Biochemist: The target is a polymerase beta nucleotidyltransferase domain-containing protein from Bacteroidota.

Target sequence: MIKLSIPPQKHFDHYLFGSILYSENPSDIDIAIIYDKKFISLQDAIHYRHKLIERLSEFTPLEIDTILLSKEEEIEVEFLSNAKHLKI

Starting nanobody, numbered sequentially along its chain: QLQLVESGGGLVQPGGSLRLSCEASGSVSRIIMTAWYRQAPGKQRELVAWILTDGAIKYADSVKGRFTISRDNAKNTVYLQMNSLRPEDTAIYYCAAGLRNFAFEDLHWGKGTPVTVSS

Computed backbone of the complex, before any changes:
């Protein structure tokens, strides 16, 4: 299992999902990023995601893919509730 | 760039069935989620179902057991099989896709296909 650590960031939560949870040789790393839109605008969340991808890419040759959603969107679409995930 | 084209809508009687198709072209290798949404007149657009490339699926409670989402990767097409249709299923059905690094606020949308369930 590839070990990945993300420093805590206020008003953001991070979850691994996808093949990295099942495969010893995943083709990429999938991360769901949940932001609290009471405090974080969509534009600021997109900016944070970009910086996070840049930083994490220095520690792995695997491509890092993200899904960005607010807490309110997760309630409606239940993305994490219906996919296997690991909070990181 | 990605294009999504829905088809298969039409007029059907209550209890009938329809199969909607969403064919993707362009940047199809970047798709990680495909979803069906619907919007009835005077209502907000609502999620019907989504499917991930890894096979995970979610249905709205109002359609569970009656609708089935599926994917044919060879045709770059996602289907919505709608059975036991009811008048409240009447809506414009939209295909939506999330590409790599998508935000749910910024999905790619098709133009929609109308479905009318009526006697």
């Amino acid at each position: 299992m590839i070990k990945l650590s993300i420093p805590p960031q206020k008003h953001f939560d991070h979850y691994l999902f996808g093949s990295i949870l099942y495969s010893e040789n995943p083709s990429d790393i999938d991360i769901a990023i949940i932001y609290d839109k009471k405090f974080i605008s969509l534009q600021d969340a997109i900016h944070y995601r970009h910086k996070l991808i840049e930083r994490l890419s220095e520690f792995t040759p695997l491509e890092i893919d993200t899904i960005l959603l607010s807490k309110e969107e997760e309630i409606e679409v239940e993305f994490l509730s219906n996919a296997k995930h690991l909070k990181i | 760039q990605l294009q999504l084209v829905e088809s298969g809508g039409g007029l059907v009687q209550p209890g009938g069935s329809l199969r909607l198709s969403c064919e993707a072209s362009g940047s199809v290798s970047r798709i990680i989620m495909t979803a069906w949404y619907r919007q009835a007149p005077g209502k907000q657009r609502e999620l019907v179902a989504w499917i991930l490339t890894d096979g995970a699926i979610k249905y709205a409670d109002s359609v569970k057991g009656r609708f089935t989402i599926s994917r044919d990767n060879a045709k770059n097409t996602v289907y919505l099989q709608m059975n036991s249709l009811r008048p409240e299923d009447t809506a414009i059905y939209y295909c939506a896709a999330g590409l790599r690094n998508f935000a749910f606020e910024d999905l790619h949308w098709g133009k929609g296909t109308p479905v009318t369930v009526s006697s």

Structural biologist: Every structure and every effect on binding here is a computed prediction rather than a measurement.

Biochemist: Rate the binder replacement F102Y as positive, negative or null for predicted affinity.

Structural biologist: Strongly negative, most likely. F102, in CDR3, rests against target I67 while its backbone hydrogen-bonds to target R49 and L68. Tyrosine adds only a hydroxyl, which may be hard to accommodate, but the variant has no reliable bound structure to confirm that.

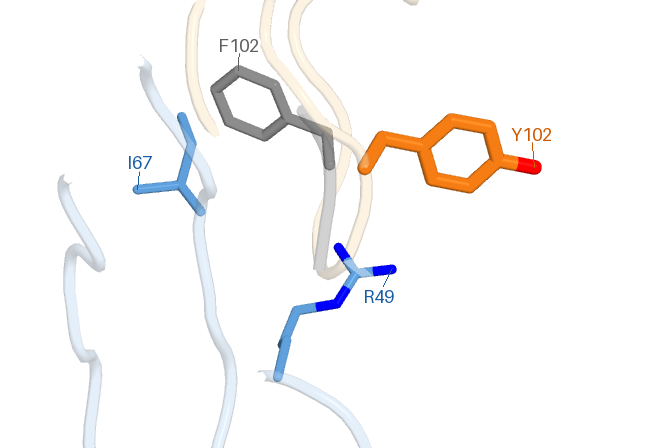
F102Y near target R49 and I67, with the old side chain gray, the new one orange and target residues blue. These views use one predicted model apiece and draw its polar contacts as dashes; the text follows the consensus of the predictions, so the two can differ.

Biochemist: What consequence does N101G have?

Structural biologist: Predicted binding becomes weaker. N101, also in CDR3, hydrogen-bonds to target T66 through both side chain and backbone, and to target R49 through its backbone. The variant's placement is uncertain, but losing the side-chain bonds is a plausible cost.

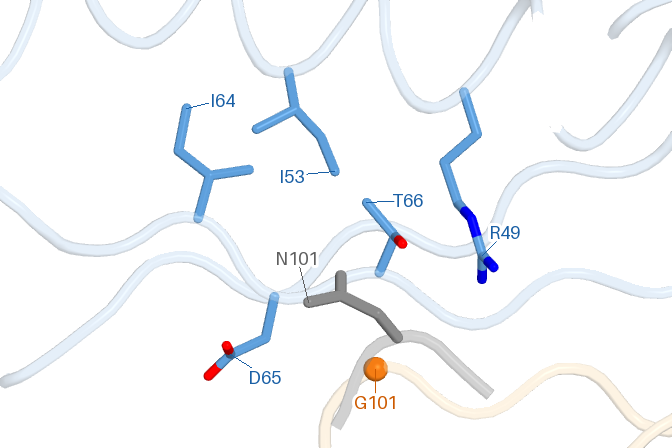
N101G with target R49, D65 and T66.

Biochemist: Say whether W50V raises binding.

Structural biologist: It doesn't; it is predicted to lower it sharply. W50 in CDR2 lies against target F79 and N82 and hydrogen-bonds to the backbone of target V77. Valine has neither that reach nor a side-chain donor, perhaps explaining why no convincing complex emerges.

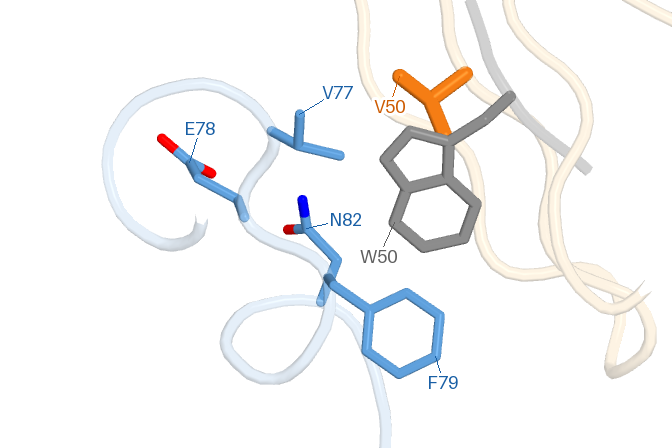
W50V with target V77, F79 and N82.

Biochemist: True or false: K58F+F102W binds less tightly than the current lead, still the starting design.

Structural biologist: True, far less tightly in the prediction. K58 in CDR2 forms a salt bridge with target E78 and touches target N82. This variant removes that charge and enlarges the ring beside target I67. Its geometry is unresolved, and neither replacement can be blamed alone.

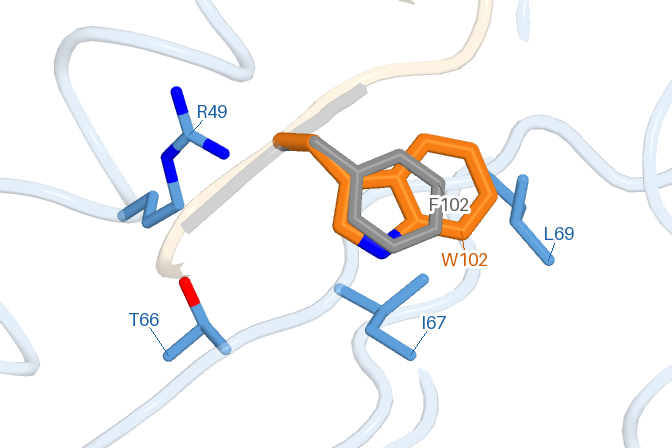
F102W with target R49, T66, I67 and L69.

Biochemist: How would you rate N101Y+F102R?

Structural biologist: Very negative, most likely. The binder gives up the amide that bonds to target T66 and puts a charge where phenylalanine meets the hydrophobic target I67. Either could hurt, and there is no dependable arrangement to inspect.

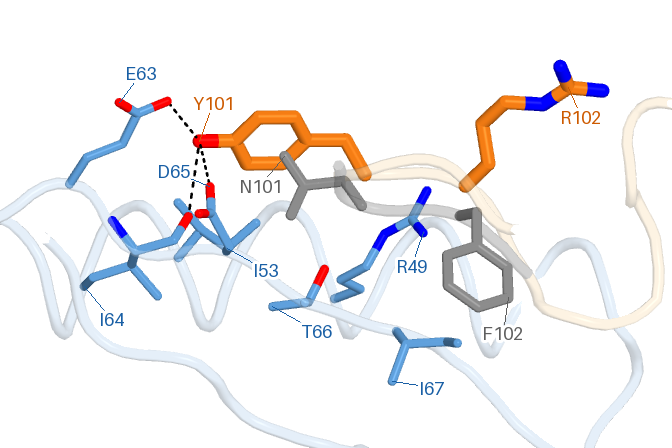
N101Y+F102R with target R49, D65, T66 and I67.

Biochemist: What does I57V do to binding?

Structural biologist: Essentially nothing; predicted binding is about the same. Either side chain at this CDR2 position only grazes target N82, so trimming a methyl group presumably costs little. The lead stays as it is.

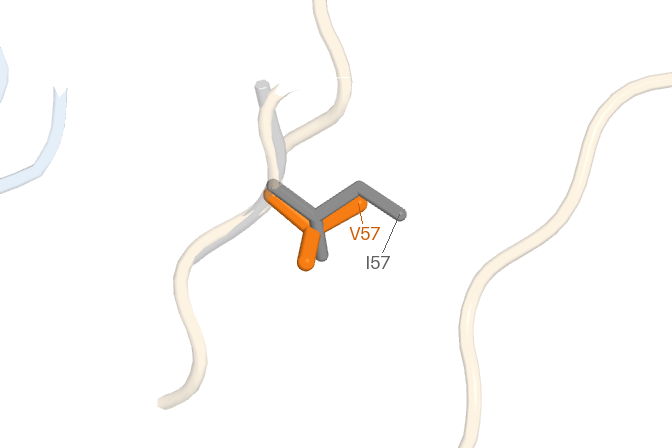
I57V, with no target residue near enough to be drawn.

Biochemist: Does W50I raise binding?

Structural biologist: No, it is expected to lower it. The binder finds no well-defined position on the target. Together with the valine result, this suggests that hydrophobicity alone cannot replace tryptophan's broad ring against target F79 and its hydrogen bond to target V77.

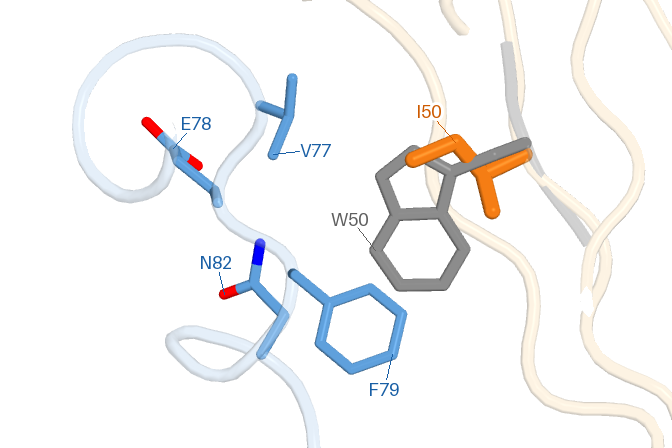
W50I with target V77, F79 and N82.

Biochemist: True or false: N101L binds less tightly than the current lead.

Structural biologist: True, as modelled. Leucine is close to asparagine in size but cannot make its side-chain hydrogen bonds to target T66. The new contacts are uncertain, though I infer that filling the space is not enough.

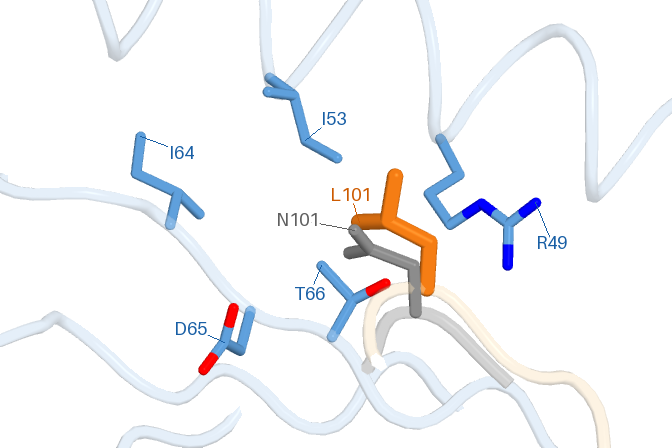
N101L with target R49, I53 and T66.

Biochemist: Positive, negative or null for D54L+R100S?

Structural biologist: Negative, most likely. D54 in CDR2 only brushes target G18, whereas R100 in CDR3 forms salt bridges with target E63 and D65. Losing those is a tempting explanation, but the replacements come together and give no trustworthy complex.

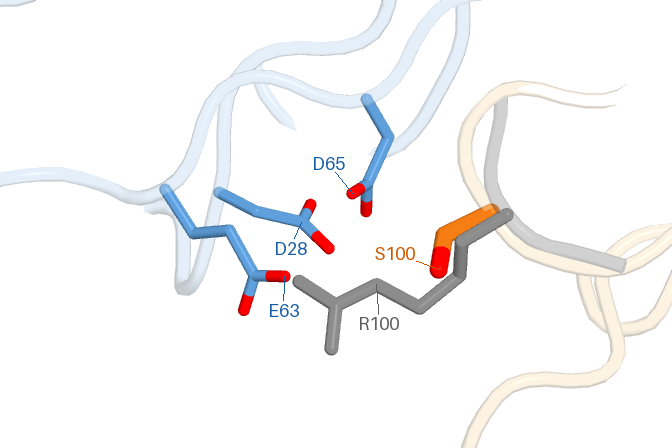
R100S with target D28, E63 and D65.

Biochemist: What follows from L52W?

Structural biologist: Computed binding is about unchanged. L52 in CDR2 contacts target F79, and tryptophan reaches target I67 as well. Elsewhere, binder L47 picks up target E76, and binder E105 trades packing against target E73 for a hydrogen bond to target Y35. These contacts bring no clear benefit, so leucine stays.

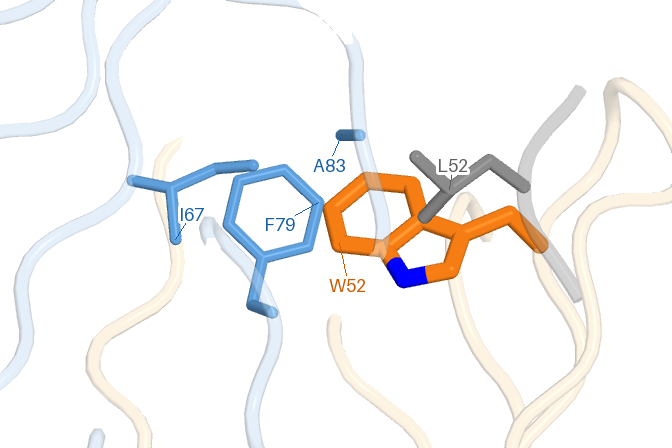
L52W with target I67, F79 and A83.

Biochemist: Say whether I32R raises binding.

Structural biologist: It does in the prediction, and it becomes the current lead. I32 in CDR1 touches target I67; arginine instead forms salt bridges with target D28 and D65 and lies along the latter. A long, positive side chain appears to suit this acidic patch. Binder L47 also gains contact with target E76, and binder N101 a backbone hydrogen bond to target D65.

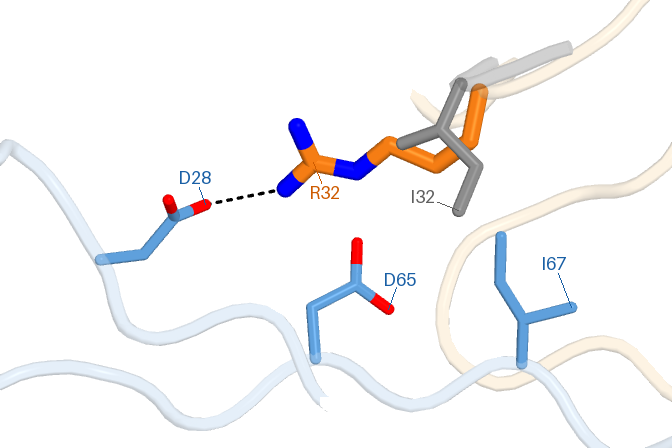
I32R with target D28, D65 and I67.

Biochemist: True or false: adding F104Y makes that lead bind less tightly.

Structural biologist: True, predicted binding drops. F104 in CDR3 nestles among target I67, L69, V77 and F79. Tyrosine keeps the backbone bond to target L68 but loses I67 and F79 while meeting target E73, perhaps because its hydroxyl suits the hydrophobic patch poorly. Binder L47 also loses target E76, and binder E105 its salt bridge with target K37.

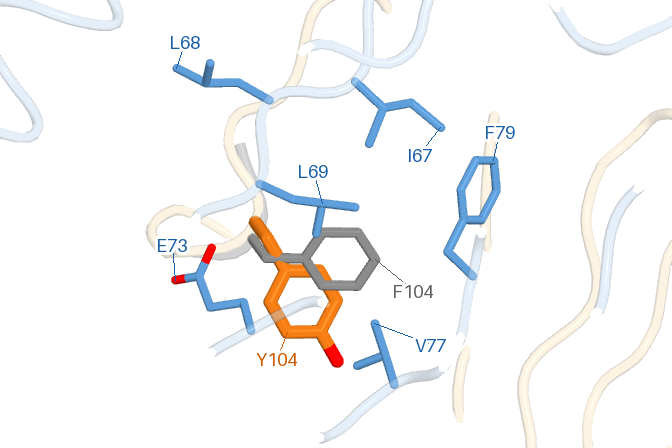
F104Y with target I67, L69, E73, V77 and F79.

Biochemist: Rate R32K for affinity.

Structural biologist: Null, most likely. Lysine keeps the salt bridges with target D28 and D65 and adds target D30, without a clear advantage. Positive charge seems to matter more than which group carries it. The lead keeps arginine.

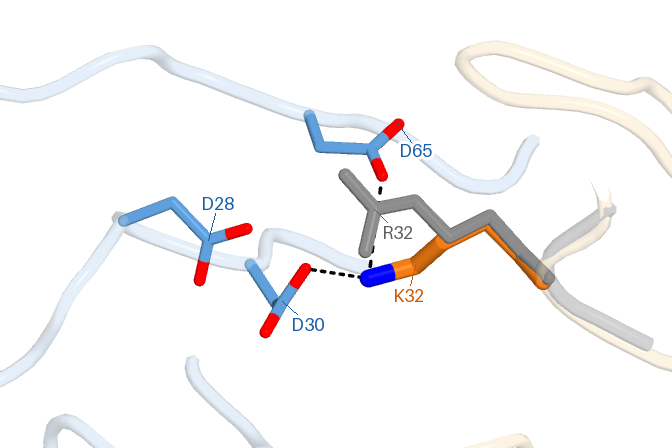
R32K with target D28, D30 and D65.

Biochemist: What consequence does E105S have?

Structural biologist: Predicted binding becomes stronger, so serine joins R32 in the lead. E105 in CDR3 has a salt bridge with target K37 but sits near the similarly charged target E73. Serine gives up the bridge, keeps contact with target L42 and the backbone bond to E73, and adds a side-chain hydrogen bond to E73. Swapping repulsion for that bond probably outweighs the loss.

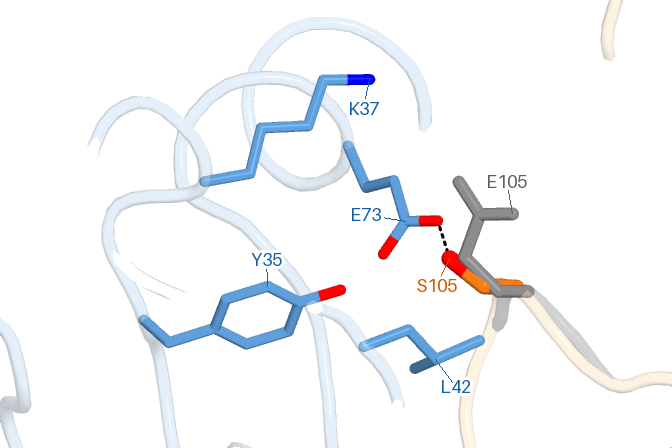
E105S with target K37, L42 and E73.

Biochemist: Does N101M raise binding?

Structural biologist: It doesn't; modelled binding falls. Methionine lies against target R49, I53 and D65, but asparagine's hydrogen bonds to target T66 vanish, as does the backbone bond from binder F102 to T66. Like glycine and leucine, it points to the value of that polar anchor.

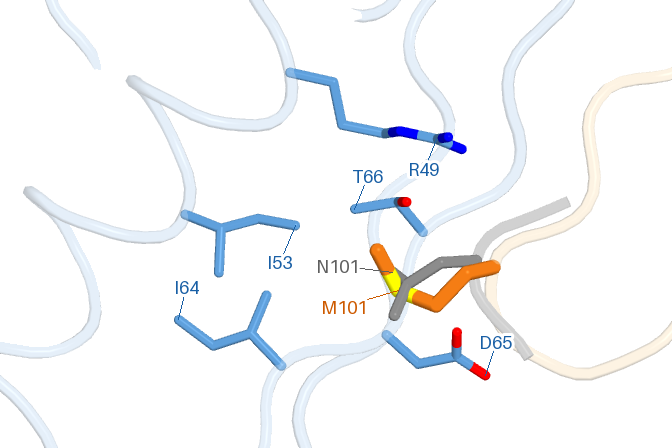
N101M with target R49, I53, D65 and T66.

Biochemist: True or false: S105Y binds less tightly than the current lead.

Structural biologist: True, it is expected to. Tyrosine still touches target L42 but loses the backbone and side-chain hydrogen bonds to target E73. Its bulk may prevent the close approach that serine allows.

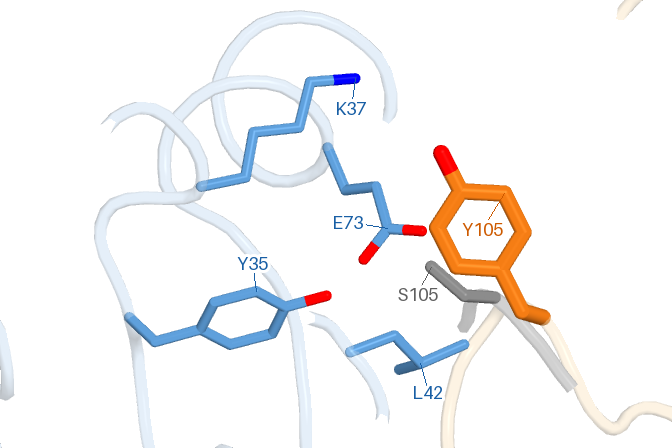
S105Y with target Y35, L42 and E73.

Biochemist: How do you rate K58D+F102W?

Structural biologist: Strongly negative, most likely. Aspartate puts a negative charge where lysine pairs with target E78, and tryptophan may crowd a segment whose backbone bonds to target T66 and L68. Without a credible bound structure, both are guesses. F102W has now appeared in two poor variants, but never alone.

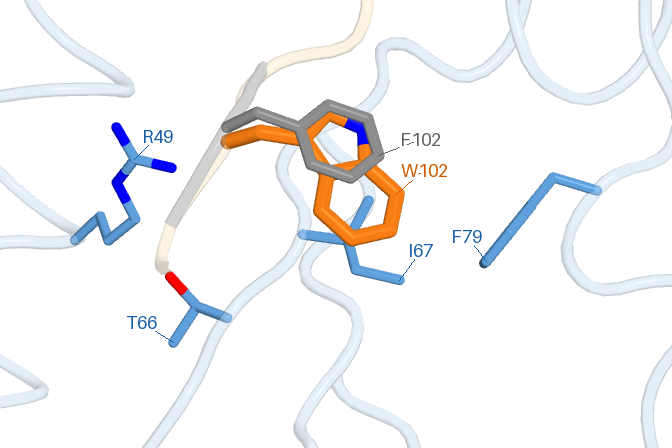
F102W with target R49, T66, I67 and F79.

Biochemist: Say whether T53Y+K58S raises binding.

Structural biologist: It does, by prediction, and both replacements enter the lead. T53 in CDR2 has no consistent partner, whereas tyrosine leans on target D30 and hydrogen-bonds to it. Binder S58 gives up the salt bridge with target E78 but adds a hydrogen bond to target N82. Binder L52 and A56 gain contact with target F17 and A83 respectively, and binder R32 regains a bridge to target D28 that varies between models. Neither replacement can take sole credit.

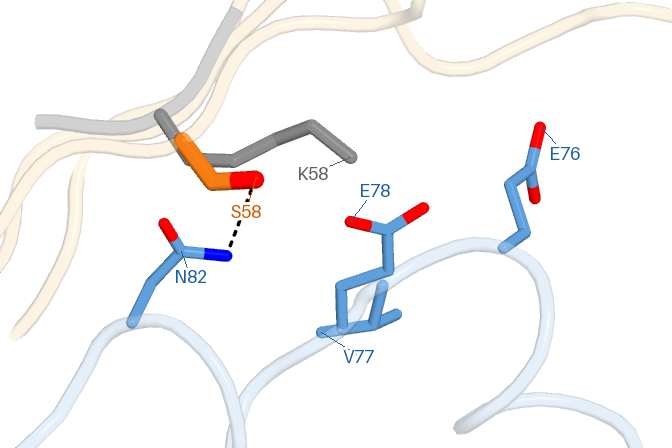
K58S with target E78 and N82.

Biochemist: Which design ranks best overall?

Structural biologist: The one carrying I32R+T53Y+K58S+E105S. It is predicted to bind far better than the start, with a confidently modelled interface.

Its sequence: QLQLVESGGGLVQPGGSLRLSCEASGSVSRIRMTAWYRQAPGKQRELVAWILYDGAISYADSVKGRFTISRDNAKNTVYLQMNSLRPEDTAIYYCAAGLRNFAFSDLHWGKGTPVTVSS

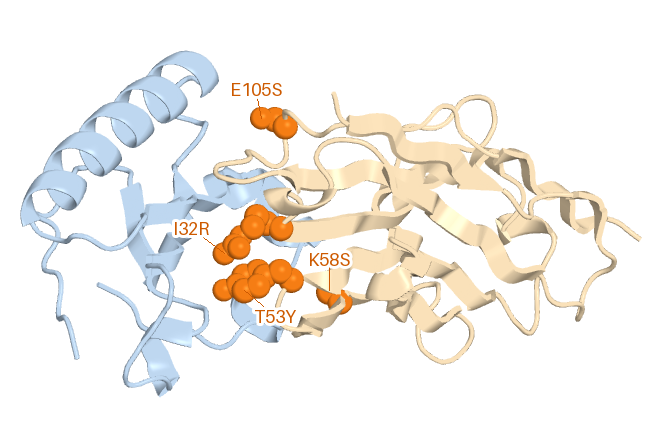
The whole final complex, with the target pale blue, the binder pale orange and side chains that differ from the start as orange spheres.

Biochemist: What does this target want from a binder?

Structural biologist: The predictions favor a CDR3 whose backbone pairs with target T66 and L68. That segment does best with asparagine at binder position 101, bonding to target T66, and phenylalanines at 102 and 104 covering the hydrophobic surface around target I67. In CDR2, they favor W50 against target V77, F79 and N82.

Around that core, they favor arginine or lysine at binder position 32, facing target D28, D30 and D65, and a small polar residue, serine, at 105 beside target E73. Binder Y53 and S58 are supported as a pair, and R100 seems worth keeping near target E63, though it is never changed alone. Binder positions 52 and 57 tolerate the replacements tried.

On the binder, the predictions argue against adding a hydroxyl to F102 or F104, shrinking W50 to a branched aliphatic residue, trading N101's amide for glycine or a hydrophobic side chain, and placing an acid or a bulky ring at 105.